# Substitutions in a minibinder against L-rhamnose mutarotase

The target was L-rhamnose mutarotase from Bacteroidota, an enzyme that interconverts the anomers of L-rhamnose. Its site for the 78-residue minibinder was a largely helical surface, rich in acidic side chains interspersed with aromatic ones.

Target sequence: MKRYCQTLDLYDDKELIEAYVAEHAHVWEEVKAGIREVGIVDMQIYIYGNHLFMIMDTTDEFDMERDYARLATLPRQAEWEEHMSKYQKVLPGQSSQEKWKLMERIFKL

Starting binder: SEILRVLEDVWESTKRFEPGLDPRHVRKMDEAMAIVREPGGSPEGRRRARARLEELERGLPASLAALVRMARRILDEQ

Computed backbone of the complex, before any changes:
């Protein structure tokens, strides 16, 4: 089991943030199915202000470059990514791998 | 304004990609967007616009209700 920690910023607007959070109560089933298919076994997204933090747990065989590319080709994934981009401080056309910044662990107990 | 454009982009994206939207909610949101674009020039017209946005917010799912609050804030700042 591997763990990736990633970050991404939303537009810093109170109501836009609230809308984004509310959408995550009802993530499209196709999106969740694709995430599972590529070897992501658990995904949690946290928020502080306009800063998102994602904990992603994967199988040992998961490869971020290969499997994010594969995920982008699965049903409704590109549509979800486009829709989410309207909330996010990202450049047009950025992929999930380009949007989500991989974080460095600076301490482990 | 930039923030109004972002609000519009989010709503248009929602309509484009969520095919199971309740038509009643779509009508409410389309009305909210029309109001914030053209709120009327008189103080009375603006009071009516604000009151209507408050009414439209009720009964919407949480994500759409937040967008209507964003529209009301935009109206208040104009």
């Amino acid at each position: 089991m591997k763990r990736y920690c990633q970050t991404l910023d939303l537009y810093d607007d109170k109501e836009l943030i609230e809308a984004y959070v509310a959408e995550h109560a009802h993530v499209w089933e196709e999106v969740k199915a694709g995430i599972r298919e590529v070897g992501i076994v658990d995904m949690q997204i946290y928020i502080y202000g306009n800063h998102l933090f994602m904990i992603m747990d994967t199988t040992d065989e998961f490869d971020m470059e290969r499997d994010y590319a594969r995920l982008a080709t699965l049903p409704r994934q590109a549509e979800w990514e486009e829709h989410m981009s309207k909330y996010q401080k990202v450049l047009p056309g950025q992929s999930s791998q380009e949007k989500w910044k991989l974080m460095e662990r600076i301490f482990k107990l | 304004s930039e923030i109004l454009r972002v609000l519009e982009d989010v709503w248009e994206s929602t309509k484009r990609f969520e095919p199971g939207l309740d038509p009643r909610h779509v009508r409410k949101m389309d009305e909210a967007m029309a109001i914030v674009r053209e709120p009327g020039g008189s103080p009375e017209g603006r009071r009516r616009a604000r009151a209507r946005l408050e009414e439209l917010e009720r009964g919407l799912p949480a994500s759409l209700a937040a967008l209507v609050r964003m529209a009301r804030r935009i109206l208040d700042e104009q």

All structures and binding effects described here were computed, and none was measured. Each mutant was compared with the template, meaning the best design up to that point.

## Ala66Arg

Binder Ala66, in helix 4, rested against target Glu18 and Ala19. With arginine there, the mutant was predicted to bind far worse. It could not be placed reliably on the target, perhaps because the long side chain lacked room.

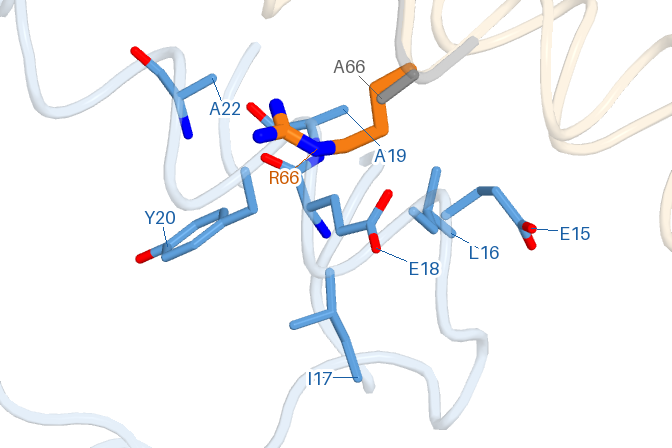
Ala66Arg overlaid on the template's pose near target Glu18 and Ala19, with the old side chain gray, the new one orange and target residues blue. Throughout, dashed lines are the polar contacts of just the one model drawn; the text goes by what most predictions agree on, which may be fewer bonds.

## Ile3Arg

Binder Ile3, in helix 1, lay against target Asp13. The arginine mutant was far superior by the score and became the template. Arg3 formed a salt bridge with that aspartate, which binder Met70 now also touched. Either the new charge pair or the removal of a hydrophobic group from polar surroundings could have helped.

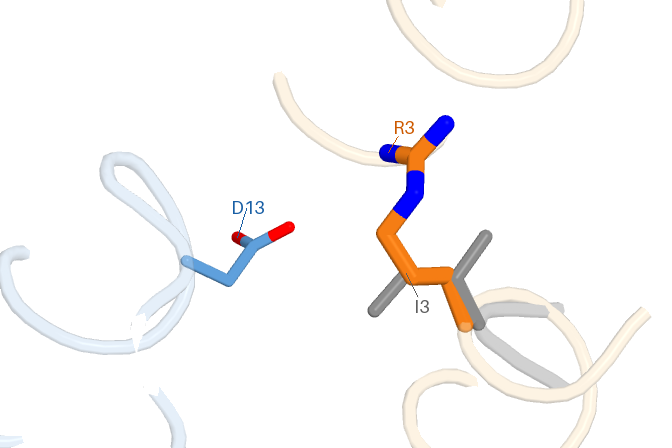
Ile3Arg beside target Asp13.

## Glu2Gln

Binder Glu2 only grazed target Tyr11. Glutamine in its place was predicted to weaken binding. It made no lasting target contact, though so small a loss hardly explained the result.

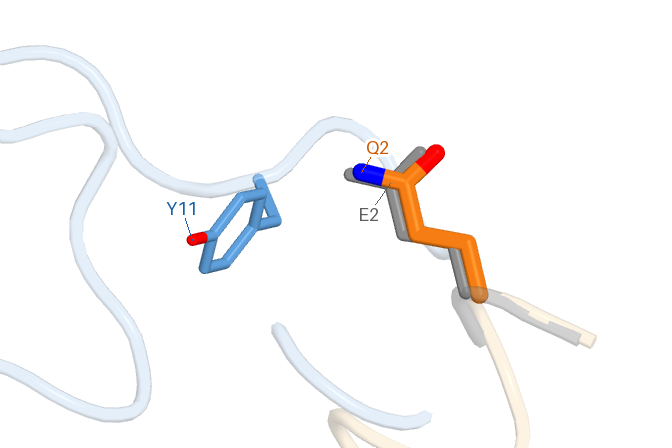
Glu2Gln beside target Tyr11.

## Glu18Tyr

The binder's own Glu18, in a loop, hydrogen-bonded to target Trp28 but sat near the like charge of target Glu23. The tyrosine mutant was predicted to bind more tightly and was carried forward. Tyr18 hydrogen-bonded to both residues and packed against target Trp28 and His83. Trading repulsion for these interactions probably outweighed two losses: binder Phe17's backbone hydrogen bond to target Arg76, and binder Pro19's contact with target Trp28.

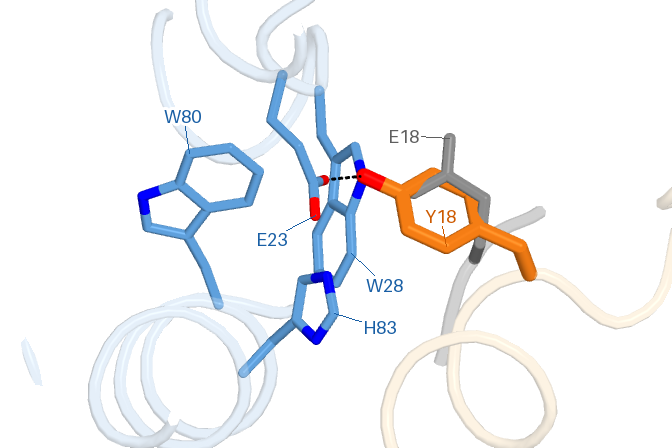
Glu18Tyr among target Glu23, Trp28, Trp80 and His83.

## Glu2Arg

Arginine replaced binder Glu2, at the fringe of target Tyr11. Predicted binding was much weaker. Arg2 found no stable partner, although binder Phe17 regained its backbone bond to target Arg76. The cause may have lain within the binder, since negative charge tends to stabilize a helix's amino end and positive charge does the opposite.

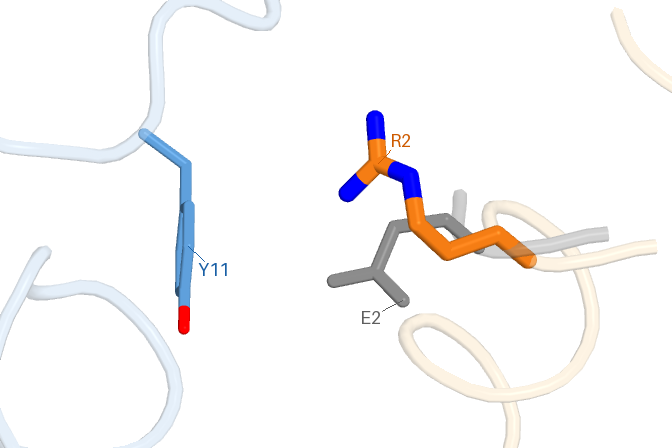
Glu2Arg beside target Tyr11.

## Ala66Tyr

Binder Ala66, nestled against target Glu18 and Ala19, became tyrosine. This mutant was inferior by the score. The ring kept both contacts and binder Arg69 gained a salt bridge to target Glu15, but binder Leu67 lost touch with target Ala19. The extra bulk may have shifted helix 4.

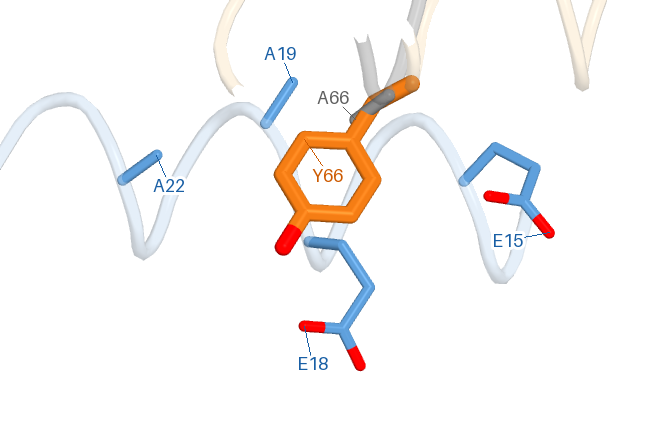
Ala66Tyr with target Glu15, Glu18, Ala19 and Ala22.

## Arg3Lys

Lysine replaced binder Arg3, which was salt-bridged to target Asp13. Predicted binding was about the same, and the template kept arginine. Lys3 only brushed the aspartate, while binder Val6 gained contact with target Leu16. The bridge therefore seemed dispensable.

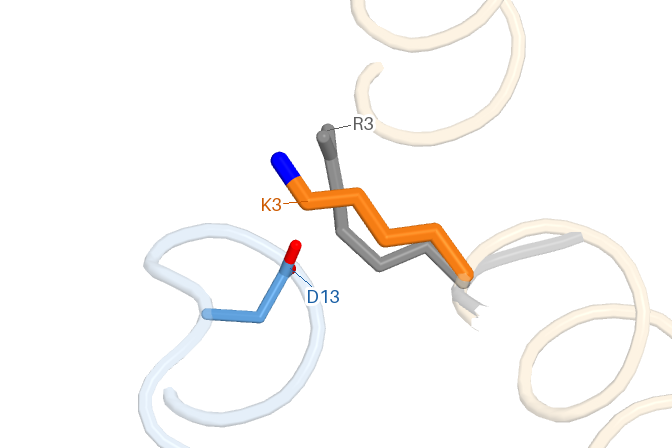
Arg3Lys beside target Asp13.

## Arg3Ala

Binder Arg3 was next cut back to alanine, removing the charge paired with target Asp13. The mutant was roughly level by the score, so Arg3 stayed. Ala3 made no persistent contact, while binder Val6 touched target Leu16 and binder Phe17 recovered its backbone bond to target Arg76. The earlier gain at position 3 probably owed more to losing isoleucine than to adding a salt bridge.

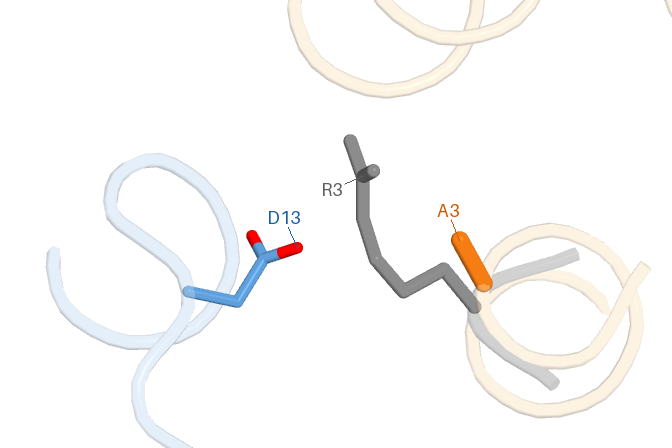
Arg3Ala beside target Asp13.

## Arg69His

Binder Arg69, in helix 4, formed a salt bridge with target Glu18. The histidine mutant was predicted to bind far more weakly. No dependable arrangement of the complex emerged. Histidine, being shorter and mostly neutral, was probably unable to sustain the bridge.

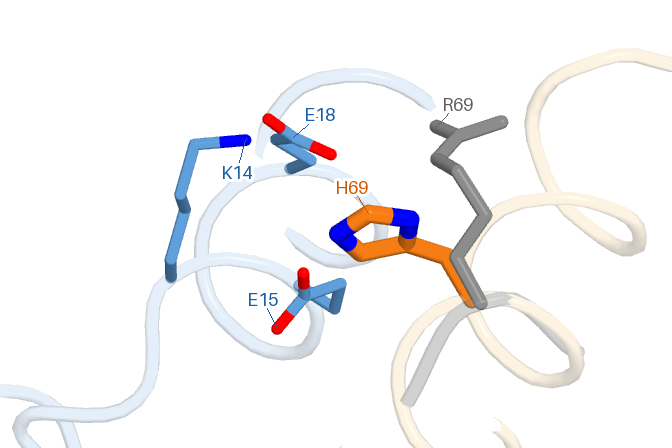
Arg69His overlaid on the template's pose, with target Lys14, Glu15 and Glu18.

## Phe17Asp

Binder Phe17, in helix 1, lay among target Trp28, Glu79, Glu82 and His83. Aspartate there proved far inferior by the score, and the binder's placement became uncertain. The substitution likely both sacrificed aromatic packing and brought negative charge close to two glutamates.

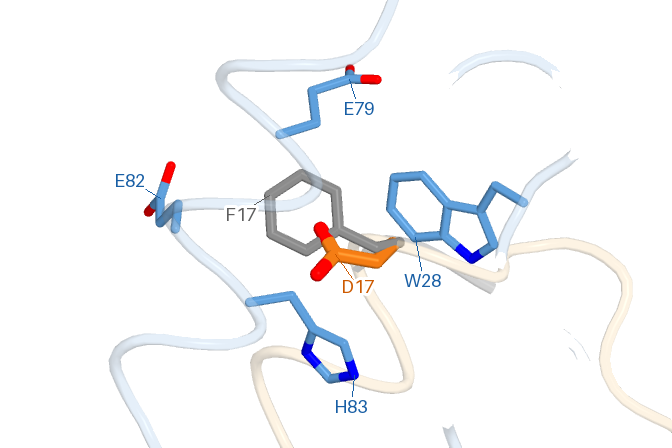
Phe17Asp overlaid on the template's pose, with target Trp28, Glu79, Glu82 and His83.

## Ser13Arg

Binder Ser13 hydrogen-bonded to target His83 and leaned on target Lys86. With arginine, binding was predicted to be far worse, and no convincing complex was found. A long, positive side chain may have been crowded here, or repelled by the lysine.

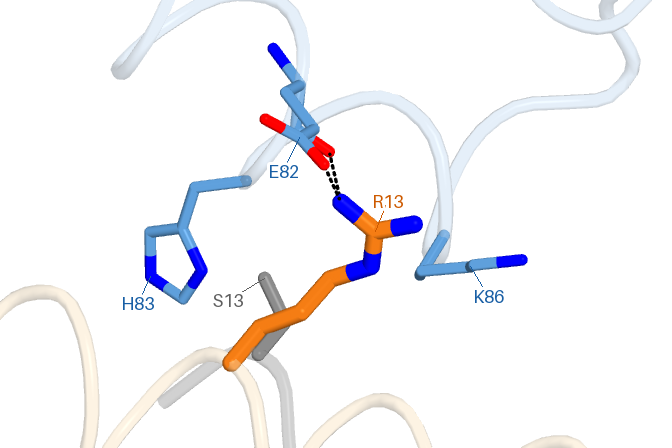
Ser13Arg with target Glu82, His83 and Lys86.

## Phe17Arg

Arginine replaced binder Phe17 amid target Trp28, Glu79, Glu82 and His83. The mutant was predicted to bind much more weakly and had no well-defined position on the target. Since neither charge served here, despite the nearby glutamates, the ring's shape and hydrophobicity were probably what mattered.

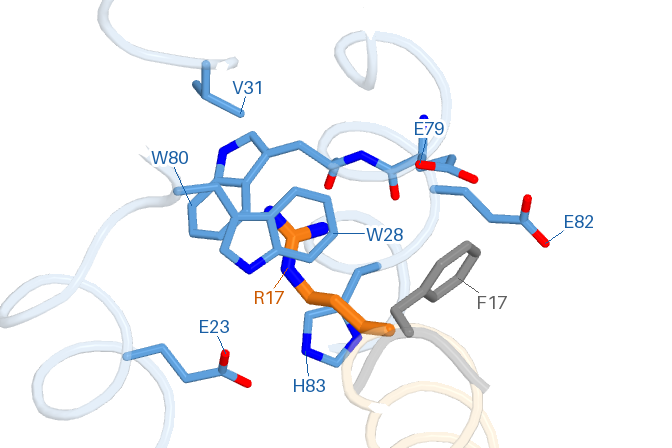
Phe17Arg overlaid on the template's pose, near target Trp28, Glu79, Glu82 and His83.

## Asp9Tyr

Binder Asp9, which made glancing contact with target Lys86, became tyrosine. By the score, this was far inferior. Tyr9 packed against the lysine, but binder Arg73 lost its salt bridge to target Asp13 and came near the positive target Lys14. That rearrangement may have contributed, along with the loss of a loose attraction between aspartate and lysine.

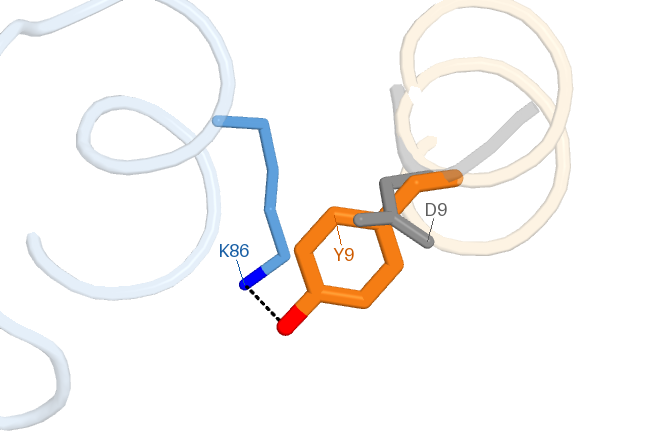
Asp9Tyr beside target Lys86.

## Glu2Tyr

Tyrosine replaced binder Glu2, which scarcely reached target Tyr11. The mutant was predicted to bind worse. Yet the two tyrosines packed together, and binder Val6 met target Leu16, so contacts did not explain the decline. All three substitutions here removed a negative charge, suggesting that the charge itself was useful.

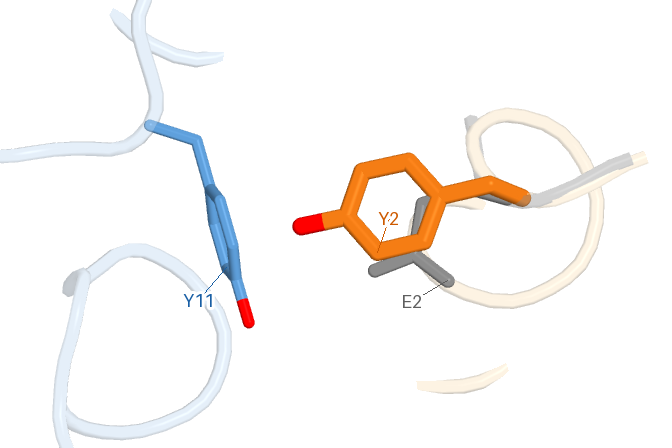
Glu2Tyr beside target Tyr11.

## Ser13Ala

Changing binder Ser13 to alanine removed the hydroxyl from a residue hydrogen-bonded to target His83 and touching target Lys86. Predicted binding fell sharply. Ala13 still touched the lysine, but the hydrogen bond was gone. Gains between binder Val6 and target Leu16, and between binder Phe17 and target Arg76, did not compensate. Because alanine adds no bulk, the missing bond was the likely cause.

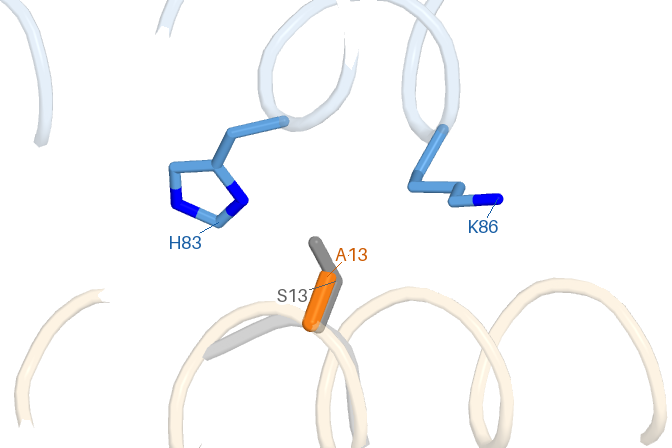
Ser13Ala with target His83 and Lys86.

## Arg69Asp

Binder Arg69, the salt-bridge partner of target Glu18, became aspartate. The result was far inferior by the score, with no trustworthy bound structure. Reversing the charge presumably turned attraction into repulsion.

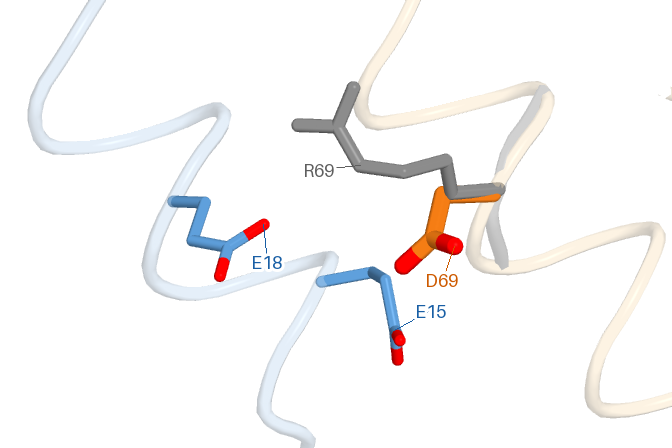
Arg69Asp overlaid on the template's pose, with target Glu15 and Glu18.

## Ala62Trp

Binder Ala62, in helix 4, lightly touched target Ala22. The tryptophan mutant was predicted to bind far worse. Trp62 merely skimmed target Glu18. Although binder Arg69 gained contact with target Glu15, binder Ala66 and Leu67 both lost their packing against the target, suggesting that the large ring propped the helix away.

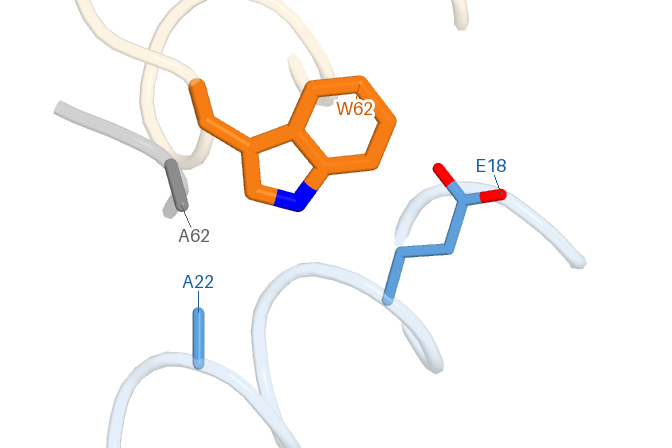
Ala62Trp with target Glu18 and Ala22.

## Ala66Glu

Glutamate replaced binder Ala66, opposite target Glu18 and Ala19. Much weaker binding was predicted, and the binder could not be positioned with confidence. Charge repulsion may have contributed, but positive, aromatic and negative replacements had all fared poorly, pointing to size as the shared problem.

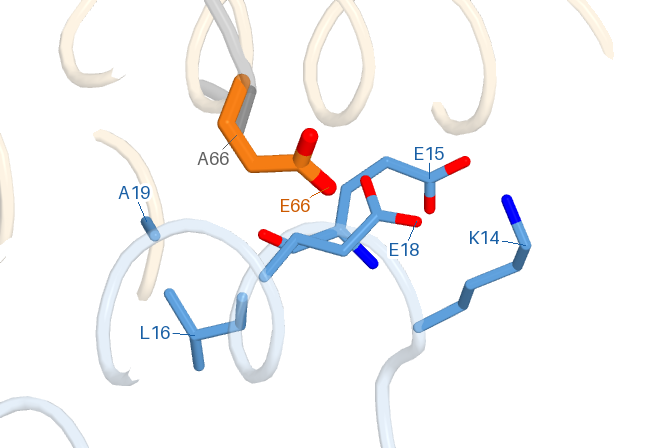
Ala66Glu overlaid on the template's pose, near target Glu15, Glu18 and Ala19.

## Val6Arg

Binder Val6, in helix 1, sat against target Tyr11. The arginine mutant was predicted to bind better and became the template. Arg6 packed against the same residue, so the contacts offered no clear explanation. Its positive charge may have suited the aromatic ring or the generally acidic site.

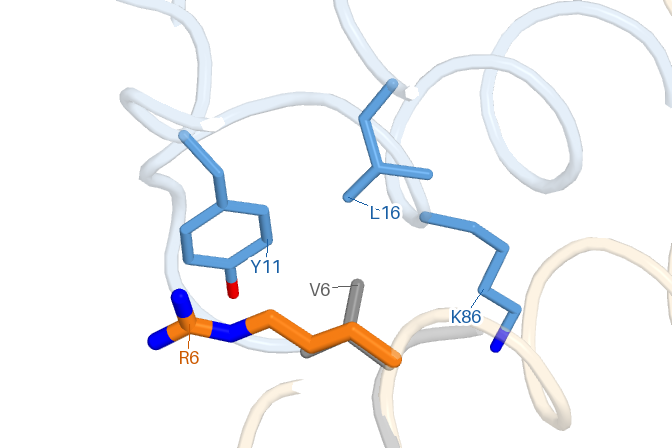
Val6Arg with target Tyr11, Leu16 and Lys86.

## Ile3Arg + Val6Arg + Glu18Tyr

The best design of the series carried Ile3Arg + Val6Arg + Glu18Tyr. It was predicted to bind far better than the starting binder, and its interface was modelled with confidence.

Final binder: SERLRRLEDVWESTKRFYPGLDPRHVRKMDEAMAIVREPGGSPEGRRRARARLEELERGLPASLAALVRMARRILDEQ

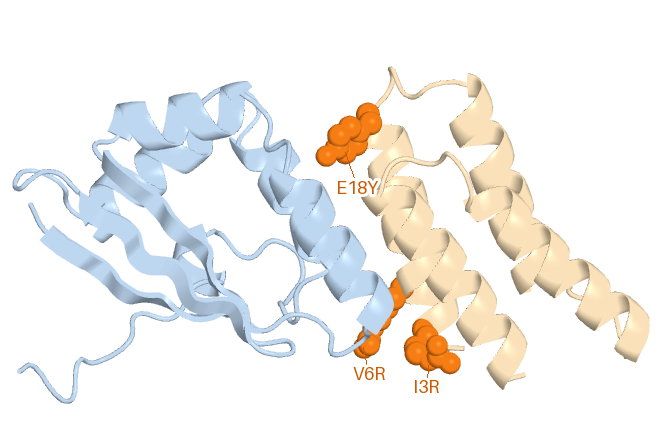
The whole final complex, with the target pale blue, the binder pale orange and side chains that differ from the start as orange spheres.

## What the predictions favored

Along binder helix 1 and the following loop, the predictions favored phenylalanine at 17 and tyrosine at 18, both against target Trp28 and His83, with the tyrosine also hydrogen-bonding to target Glu23. Position 13 called for a small hydrogen-bonding side chain, serine, facing target His83. Arginine was preferred to valine at 6, while arginine, lysine and alanine served similarly at 3.

On binder helix 4, they favored small residues at 62 and 66, and arginine at 69 to pair with target Glu18. Binder Val10, Leu67 and Met70 supplied further packing and Arg73 bridged to target Glu15, but these positions were never varied.

The choices to avoid in the binder, by these predictions, were bulk at 62 or 66, charge at 17, glutamate at 18, isoleucine at 3, and giving up Ser13 or Arg69. Replacing the acidic binder residues Glu2 and Asp9 was also disfavored, even though they hardly touched the target.